The starting design was a 72-residue minibinder of three helices, set against an L,D-transpeptidase catalytic domain-containing protein from Hyphomicrobiales. All structures and binding effects described here were computed, and none was measured.

Target sequence: MKRRLSTLLAAATLVAGLGMTASAEAGNRYFNHASKQWEDESQSPQRRLSPSMRKMSPEFQRRQVRIDTREAPGTIIVDSERKFLYYVEGEGRATRYGVGVGREGFGWAGQMSVGRKAEWPGWTPPKEMIARERANGRIIPPFMEGGPQNPLGAAALYLYRGGRDSIFRIHGTNQPWTIGQNMSSGCIRMMNQDVQHLYGRADRGTKVVVIGPDGAGRERIYREAGIASRGANILDTIFGG

Starting binder sequence: DEEAYQELKKLAKEMFELQRLFEENYGTEEAARYMEKYERKYNEMKPLIEYLDKNGKFTPEVYKLFILIIFI

A model of the two together, with the target as the first chain:
Amino acid sequence: MKRRLSTLLAAATLVAGLGMTASAEAGNRYFNHASKQWEDESQSPQRRLSPSMRKMSPEFQRRQVRIDTREAPGTIIVDSERKFLYYVEGEGRATRYGVGVGREGFGWAGQMSVGRKAEWPGWTPPKEMIARERANGRIIPPFMEGGPQNPLGAAALYLYRGGRDSIFRIHGTNQPWTIGQNMSSGCIRMMNQDVQHLYGRADRGTKVVVIGPDGAGRERIYREAGIASRGANILDTIFGG
Amino acid sequence: DEEAYQELKKLAKEMFELQRLFEENYGTEEAARYMEKYERKYNEMKPLIEYLDKNGKFTPEVYKLFILIIFI
Repeated sequence: MKRRLSTLLAAATLVAGLGMTASAEAGNRYFNHASKQWEDESQSPQRRLSPSMRKMSPEFQRRQVRIDTREAPGTIIVDSERKFLYYVEGEGRATRYGVGVGREGFGWAGQMSVGRKAEWPGWTPPKEMIARERANGRIIPPFMEGGPQNPLGAAALYLYRGGRDSIFRIHGTNQPWTIGQNMSSGCIRMMNQDVQHLYGRADRGTKVVVIGPDGAGRERIYREAGIASRGANILDTIFGG
Repeated sequence: DEEAYQELKKLAKEMFELQRLFEENYGTEEAARYMEKYERKYNEMKPLIEYLDKNGKFTPEVYKLFILIIFI
């Protein structure tokens, strides 16, 4: 009986995973990569943000800012709580970029370094993702070449810790409206024009300091002159939450 | 089926250009219009992808176009 139920559940999963019955409906669903299911579009992350609330806050536009930090010029500081990335310029200045930050699995705070960088990087899906899709009767490409369709976007900085690839990346995106939000993936994403700008400045060996999503330790790492304290993140906490 | 795939590729190229324009105009009402156009093209892609899926044509190449949309 359990084998029959498991077989029926697997068959039902394959039917649901194929989305054949749902695909007959006009435009009301999207495929959720994490759940492997066609889902109601009303549940998509883009759907929760009205057009008037789409992330065009001026604070995520790239700009020069004043920064008080002990980090040397050339250091990248990622503030996962505020959704900012700083490239330290020296003489009390930094370039600030907006970022989107993966929520699960990115509770890490500390130091990494840029071990590799690539323009228009290829993407290798995680082995677990490939296995899950295969179990659902779908064969995903084992590698995607760089291009406008690639989730890593226009550039990637590959972060290393202890001489090893940490699997974390600072990379572009094909979804720039997600900048300033918490995402389901564990990567640090930037608008393509911003990551290309950072790419031209950050070399291999560049120090990367990551402040986790709780903001712990920020005051010892940096302070930005003129930024409202936690007020700048209130809307993100309420809407991105 | 080849026609649907070629239309998907065309839509993906247009969506990439709209993304670039959104980034260049970030923080303006014009960027909001580019985002609206992007969303409309996404809605045009969905039925094409679903059509190909229904007909057993959910190939790795179609998946590549689809993951672009879903990886949010």

The binder's first two helices met the target around its Pro176 and Trp177, while binder Glu23 hydrogen-bonded to the backbone of target Asn192 and Gln193. The third helix lay along target Trp123, Ile140, Pro141 and Met144 and ended in a short hydrophobic tail. Each step made substitutions in the best design so far, called the template, and was compared with it.

## Step 1: Q19A and M35F

In the first helix, binder Gln19 had hydrogen-bonded to the backbone of target Thr173 and touched Asn174 and Pro176. Binder Met35, in the second, had rested on target Trp177. The calculation strongly favored the pair, and the variant became the template.

The binder shifted, with both new residues against target Trp177 and Phe35 also reaching target Lys55. A small side chain beside an aromatic one may have fitted the indole ring better, though their contributions were not separated.

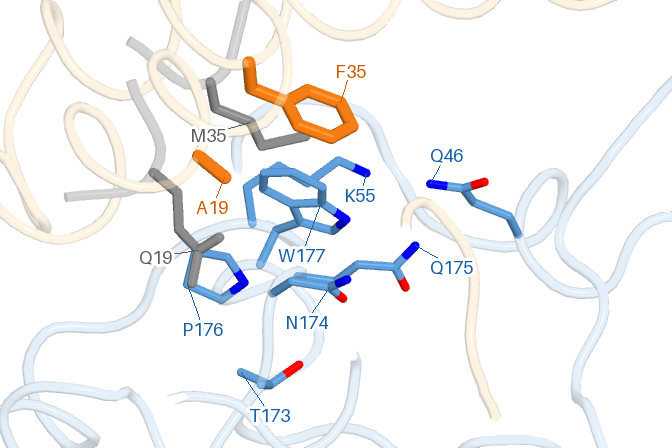
Q19A and M35F are shown near target Lys55, Pro176 and Trp177, with old side chains gray, new ones orange and target residues blue. Here and below, any dashes link polar atoms that lie close in one sampled model; a bond that most other predictions lack is treated as absent in the text.

## Step 2: Y26S and I72Y

Binder Tyr26, in the first loop, had contacted target Met56, Ser57, Gln61 and Met191, and the terminal Ile72 had lain against target Trp123 and Pro151. The calculation was indifferent, so the template stayed.

Ser26 kept target Met56 and hydrogen-bonded to Gln61, while Tyr72 only grazed the target. New contacts from the second helix may have offset the lost packing.

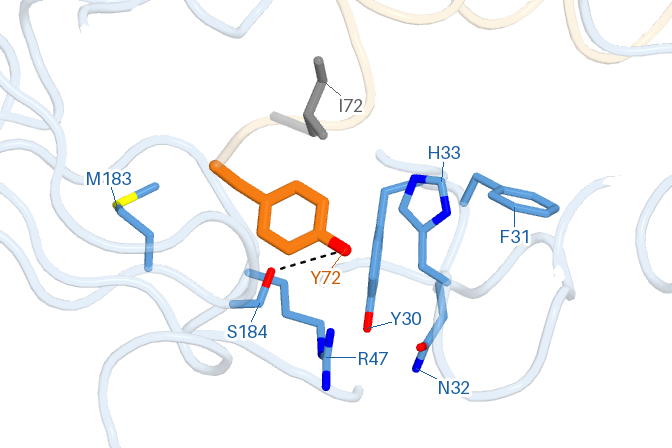
I72Y is shown near target Phe31, Met183 and Ser184, with the old binder laid onto the new pose.

## Step 3: E23L and L68I

Binder Glu23 had hydrogen-bonded to target Asn192 and Gln193, and Leu68, in the third helix, had touched target Met144 and Gln149 through Pro151. These substitutions were strongly disfavored and dropped.

No reliable placement of the binder emerged. Leucine cannot reproduce a carboxylate's hydrogen bonds, which was a plausible cause, although the branching of Ile68 could also have interfered.

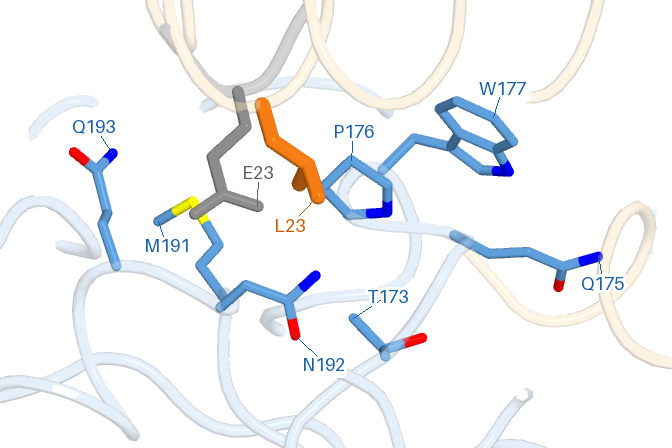
E23L is laid onto the earlier pose, beside target Met191, Asn192 and Gln193.

## Step 4: F16L and F66Y

Binder Phe16, in the first helix, had touched target Gln149 and Asn174, and Phe66, in the third, target Phe31 and Trp38. The calculation favored the variant, and both substitutions were carried forward.

Leu16 settled on target Pro148 and Gln149, whereas Tyr66 merely brushed target Arg29. Binder Phe58 gained a backbone hydrogen bond to target Ile139. The benefit may have come from reseating the binder as a whole.

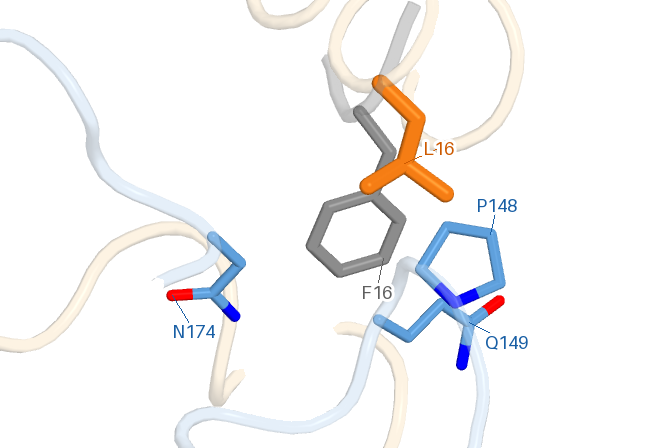
F16L is shown with target Pro148, Gln149 and Asn174.

## Step 5: E50D and I72Y

Binder Glu50, in the second helix, had no lasting target contact. Ile72 had touched target Trp123 and Pro151, its backbone bonding to Ser185 and Arg189. The pair was neither favored nor disfavored and was not kept.

Asp50 likewise found no partner. Tyr72 preserved both backbone bonds and added a hydrogen bond to target Asn174, suggesting that the terminus could be held without isoleucine.

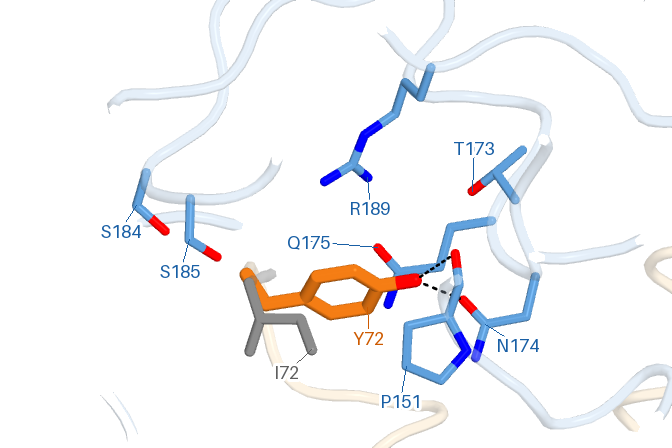
I72Y is shown near target Pro151, Asn174 and Ser185, with the old binder laid onto the new pose.

## Step 6: L16V and K64L

Binder Leu16 had rested on target Pro148 and Gln149, and Lys64, in the third helix, on target Pro141 and Met144. The calculation showed no preference, leaving the template in place.

Both replacements kept the same partners. Lysine had probably contributed through its hydrocarbon stem, which leucine could mimic.

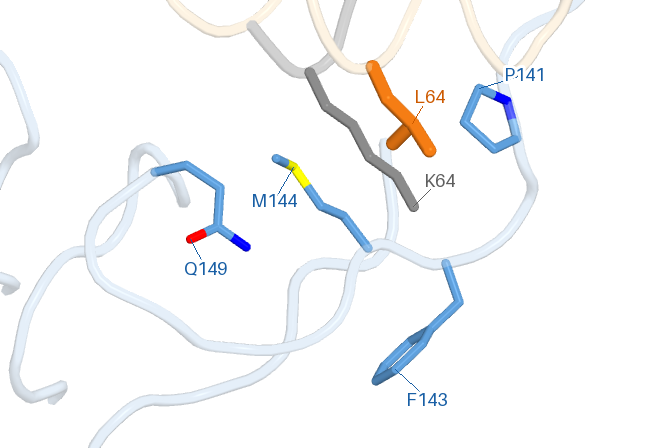
K64L is shown beside target Pro141 and Met144.

## Step 7: G27S and F71L

Binder Gly27, in the first loop, had skimmed target Met56, and Phe71, in the tail, had touched target Gln175 and Met183. The variant came out level with the template and was set aside.

Ser27 hydrogen-bonded to target Gln61 as binder Tyr26 lost its bond there, perhaps an even trade. Leu71 maintained nonpolar contact through target Met53 and Met183.

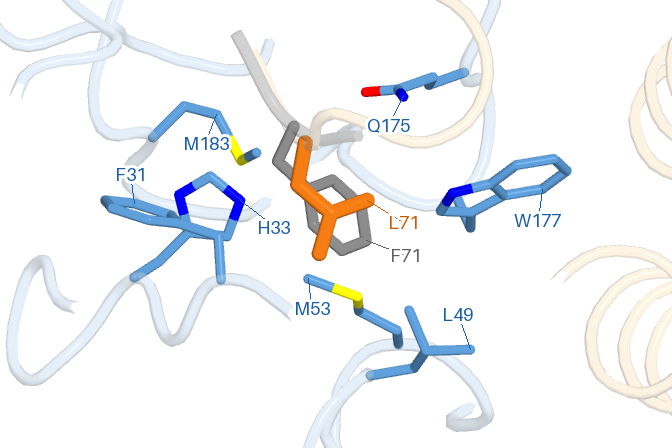
F71L is shown with target Met53, Gln175 and Met183.

## Step 8: Y26P and I72F

Binder Tyr26 had spanned target Met56, Phe60, Gln61 and Met191, while Ile72 had met target Trp123 and Pro151. The calculation disfavored the combination, and the template stood.

Pro26 retained only target Gln61, and Phe72 moved toward target Trp177 and Met183. Lost packing or proline's constraint on the loop may have outweighed two new salt bridges elsewhere.

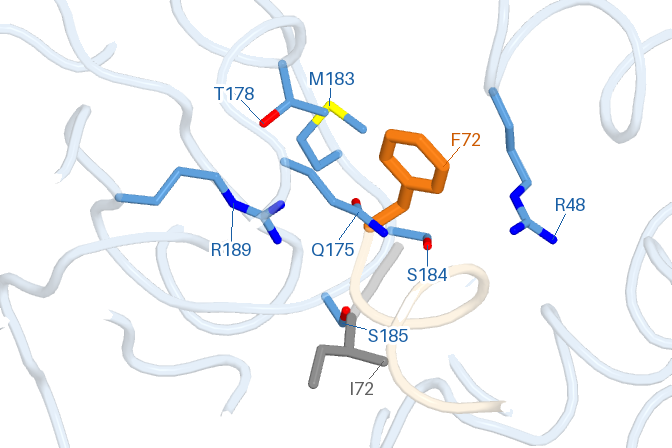
I72F is shown near target Gln175, Thr178 and Met183.

## Step 9: E23H and Y42M

The side chain of binder Glu23 had bonded to the backbone of both target Asn192 and Gln193. Binder Tyr42, in the second helix, had scarcely reached target Arg48. This variant was heavily disfavored and discarded.

His23 kept only the side-chain bond to target Asn192, and Met42 made no stable contact. Together with step 3, this suggested that the site preferred a carboxylate, which can accept hydrogen bonds from neighboring backbone amides at once.

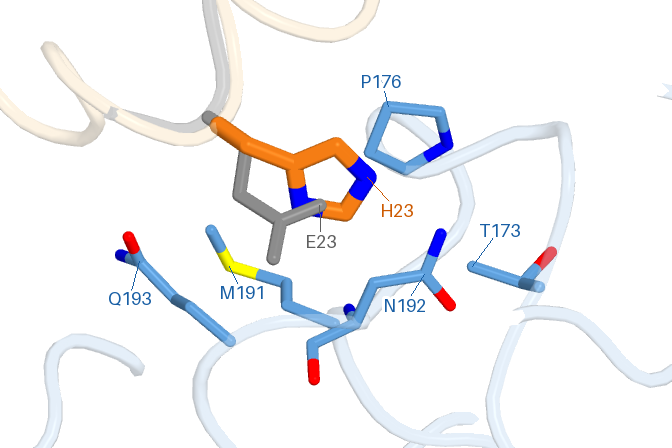
E23H is shown with target Pro176, Asn192 and Gln193.

## Step 10: A19M and Y63H

Binder Ala19 had sat against target Pro176 and Trp177, and Tyr63, in the third helix, against target Glu133, Ile140 and Pro141. The calculation disfavored the pair by a wide margin, so neither was retained.

Met19 also reached target Pro148 and Asn174. His63 bonded to the backbone of target Ile139 but lost Glu133 and Ile140, and a salt bridge to target Arg138 disappeared. Extra bulk at position 19, a smaller ring at 63, or both may have unsettled the fit.

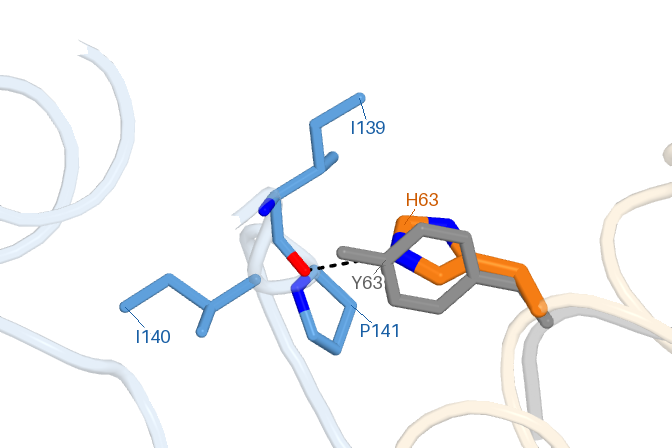
Y63H is shown beside target Ile139, Ile140 and Pro141, with the old binder laid onto the new pose.

## Step 11: Y38A and Y42M

On successive turns of the second helix, binder Tyr38 had leaned on target Trp177 and Tyr42 had grazed target Arg48. Favored by the calculation, this variant became the template.

Ala38 and Met42 both touched target Trp177. Since Met42 had found no partner alongside Tyr38 in step 9, removing that ring may have opened its way to the tryptophan.

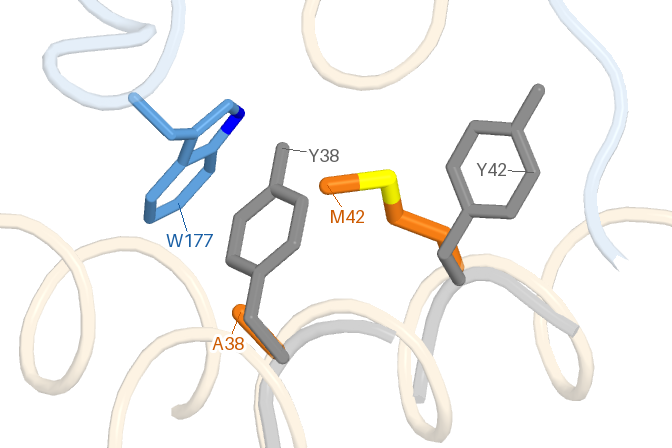
Y38A and Y42M are shown around target Trp177, with the old binder laid onto the new pose.

## Step 12: Y26L and K46I

Binder Tyr26 had contacted target Phe60, Gln61 and Met191, and Lys46, in the second helix, target Trp38. The substitutions were disfavored and left behind.

Leu26 touched target Met56, Gln61 and Met191 but lost Phe60 and the hydrogen bond to Gln61. Ile46 had no lasting partner. Either loss could have mattered, although serine's earlier neutrality argued against a strict need for a ring at position 26.

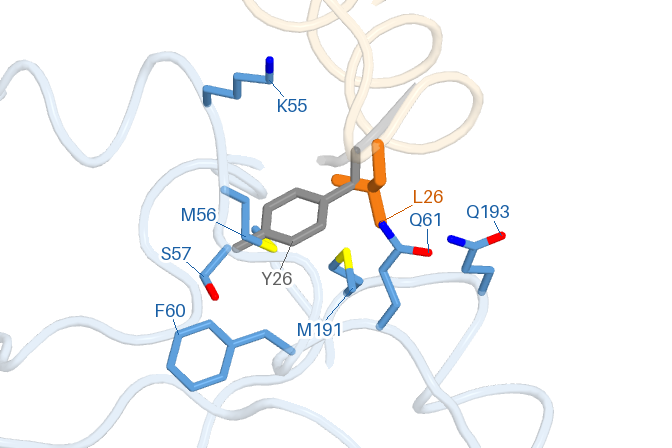
Y26L is shown among target Met56, Phe60, Gln61 and Met191.

## Step 13: F22V and E39A

Binder Phe22, in the first helix, had covered target Lys55, Pro176 and Trp177, while Glu39, in the second, had lain near the like-charged target Glu41. The calculation found little difference, and the template was unchanged.

Val22 still met target Pro176 and Trp177, which may have sufficed. Ala39 made no persistent contact, and removing the charge brought no evident gain in this pairing.

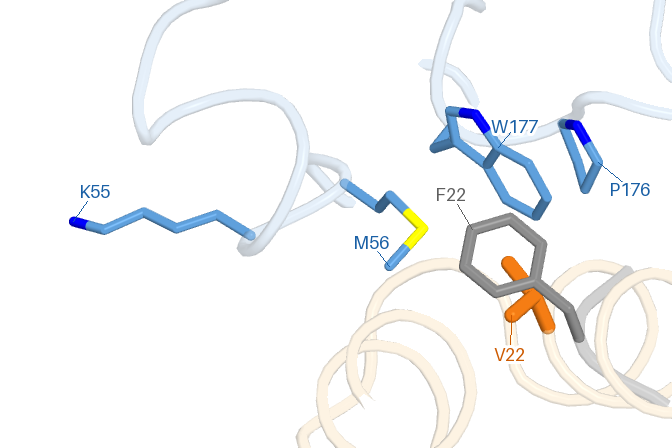
F22V is shown with target Met56, Pro176 and Trp177.

## Step 14: I70T and F71P

In the binder's tail, Ile70 had touched target Phe31, and Phe71 target Tyr30, Gln175, Thr178 and Met183. The outcome was neutral, and neither substitution was adopted.

Thr70 kept the backbone bond to target Gln175, but Pro71 made only glancing contact. The tail's side-chain packing apparently counted for little.

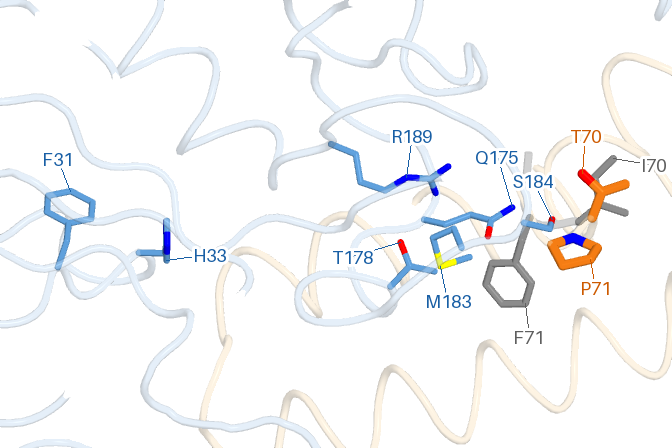
I70T and F71P are shown near target Phe31, Gln175 and Met183.

## Step 15: F58V and F71L

Binder Phe58, in the second loop, had rested on target Arg138, and Phe71 on the patch around target Met183. Neither design was favored over the other, so the template remained.

Val58 kept target Arg138 and formed a backbone bond with Ile139, while Leu71 retained only target Met183. Smaller nonpolar residues seemed adequate at both sites.

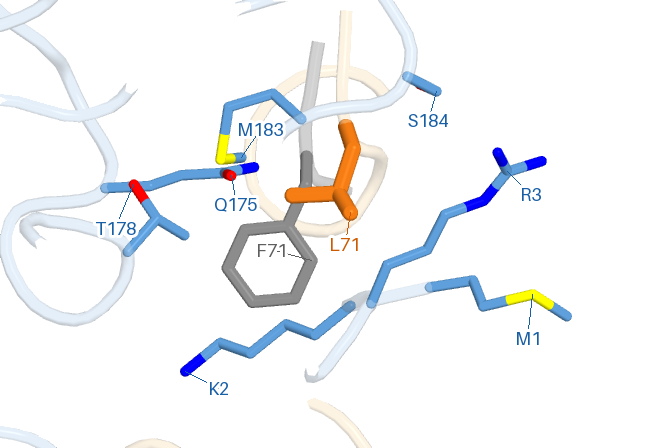
F71L is shown beside target Gln175, Thr178 and Met183.

## Step 16: F71P and I72Q

Binder Phe71 had occupied the same patch, and Ile72 had met target Trp123 and Pro151, both also making backbone hydrogen bonds. The calculation rated the variant about equal to the template, which was kept.

Pro71 brushed target Ser184, and Gln72 moved onto target Gln175, Thr178 and Met183. The contacts did not explain why losing the hydrogen bonds cost so little.

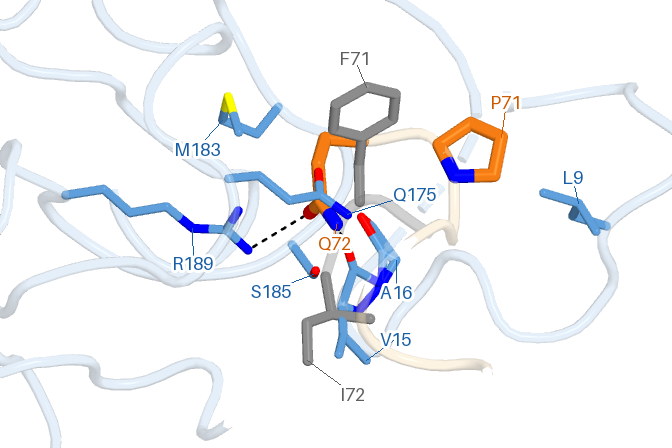
F71P and I72Q are shown near target Gln175 and Met183, with the old binder laid onto the new pose.

## The resulting design

The best design was the template from step 11, carrying F16L, Q19A, M35F, Y38A, Y42M and F66Y. The calculation strongly favored it over the start and predicted its interface with confidence.

Final binder sequence: DEEAYQELKKLAKEMLELARLFEENYGTEEAARYFEKAERKMNEMKPLIEYLDKNGKFTPEVYKLYILIIFI

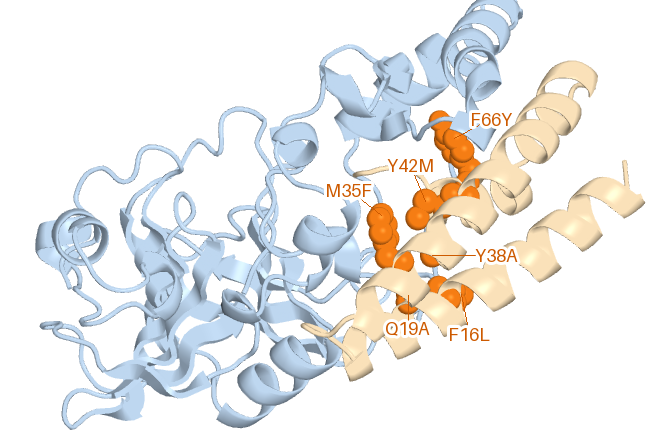
The final complex is shown with the target pale blue, the binder pale orange and side chains that differ from the start as orange spheres.

## What the predictions favored

Because substitutions came in pairs, preferences at single positions remained inferences. The predictions favored a nonpolar cradle around target Pro176 and Trp177, built from small residues at binder positions 19 and 38 and larger ones at 35 and 42, with phenylalanine or valine at 22. They also favored binder Glu23 facing the backbone of target Asn192 and Gln193, an aliphatic residue at 16 beside target Pro148, and Tyr63 across target Ile140 and Pro141.

The changes to avoid were those in disfavored pairs, chiefly replacing binder Glu23, enlarging Ala19 while shrinking Tyr63, and putting proline or leucine at 26, where tyrosine or serine was acceptable. Binder positions 58 and 64 and the tail tolerated several side chains, but none of those alternatives improved predicted binding.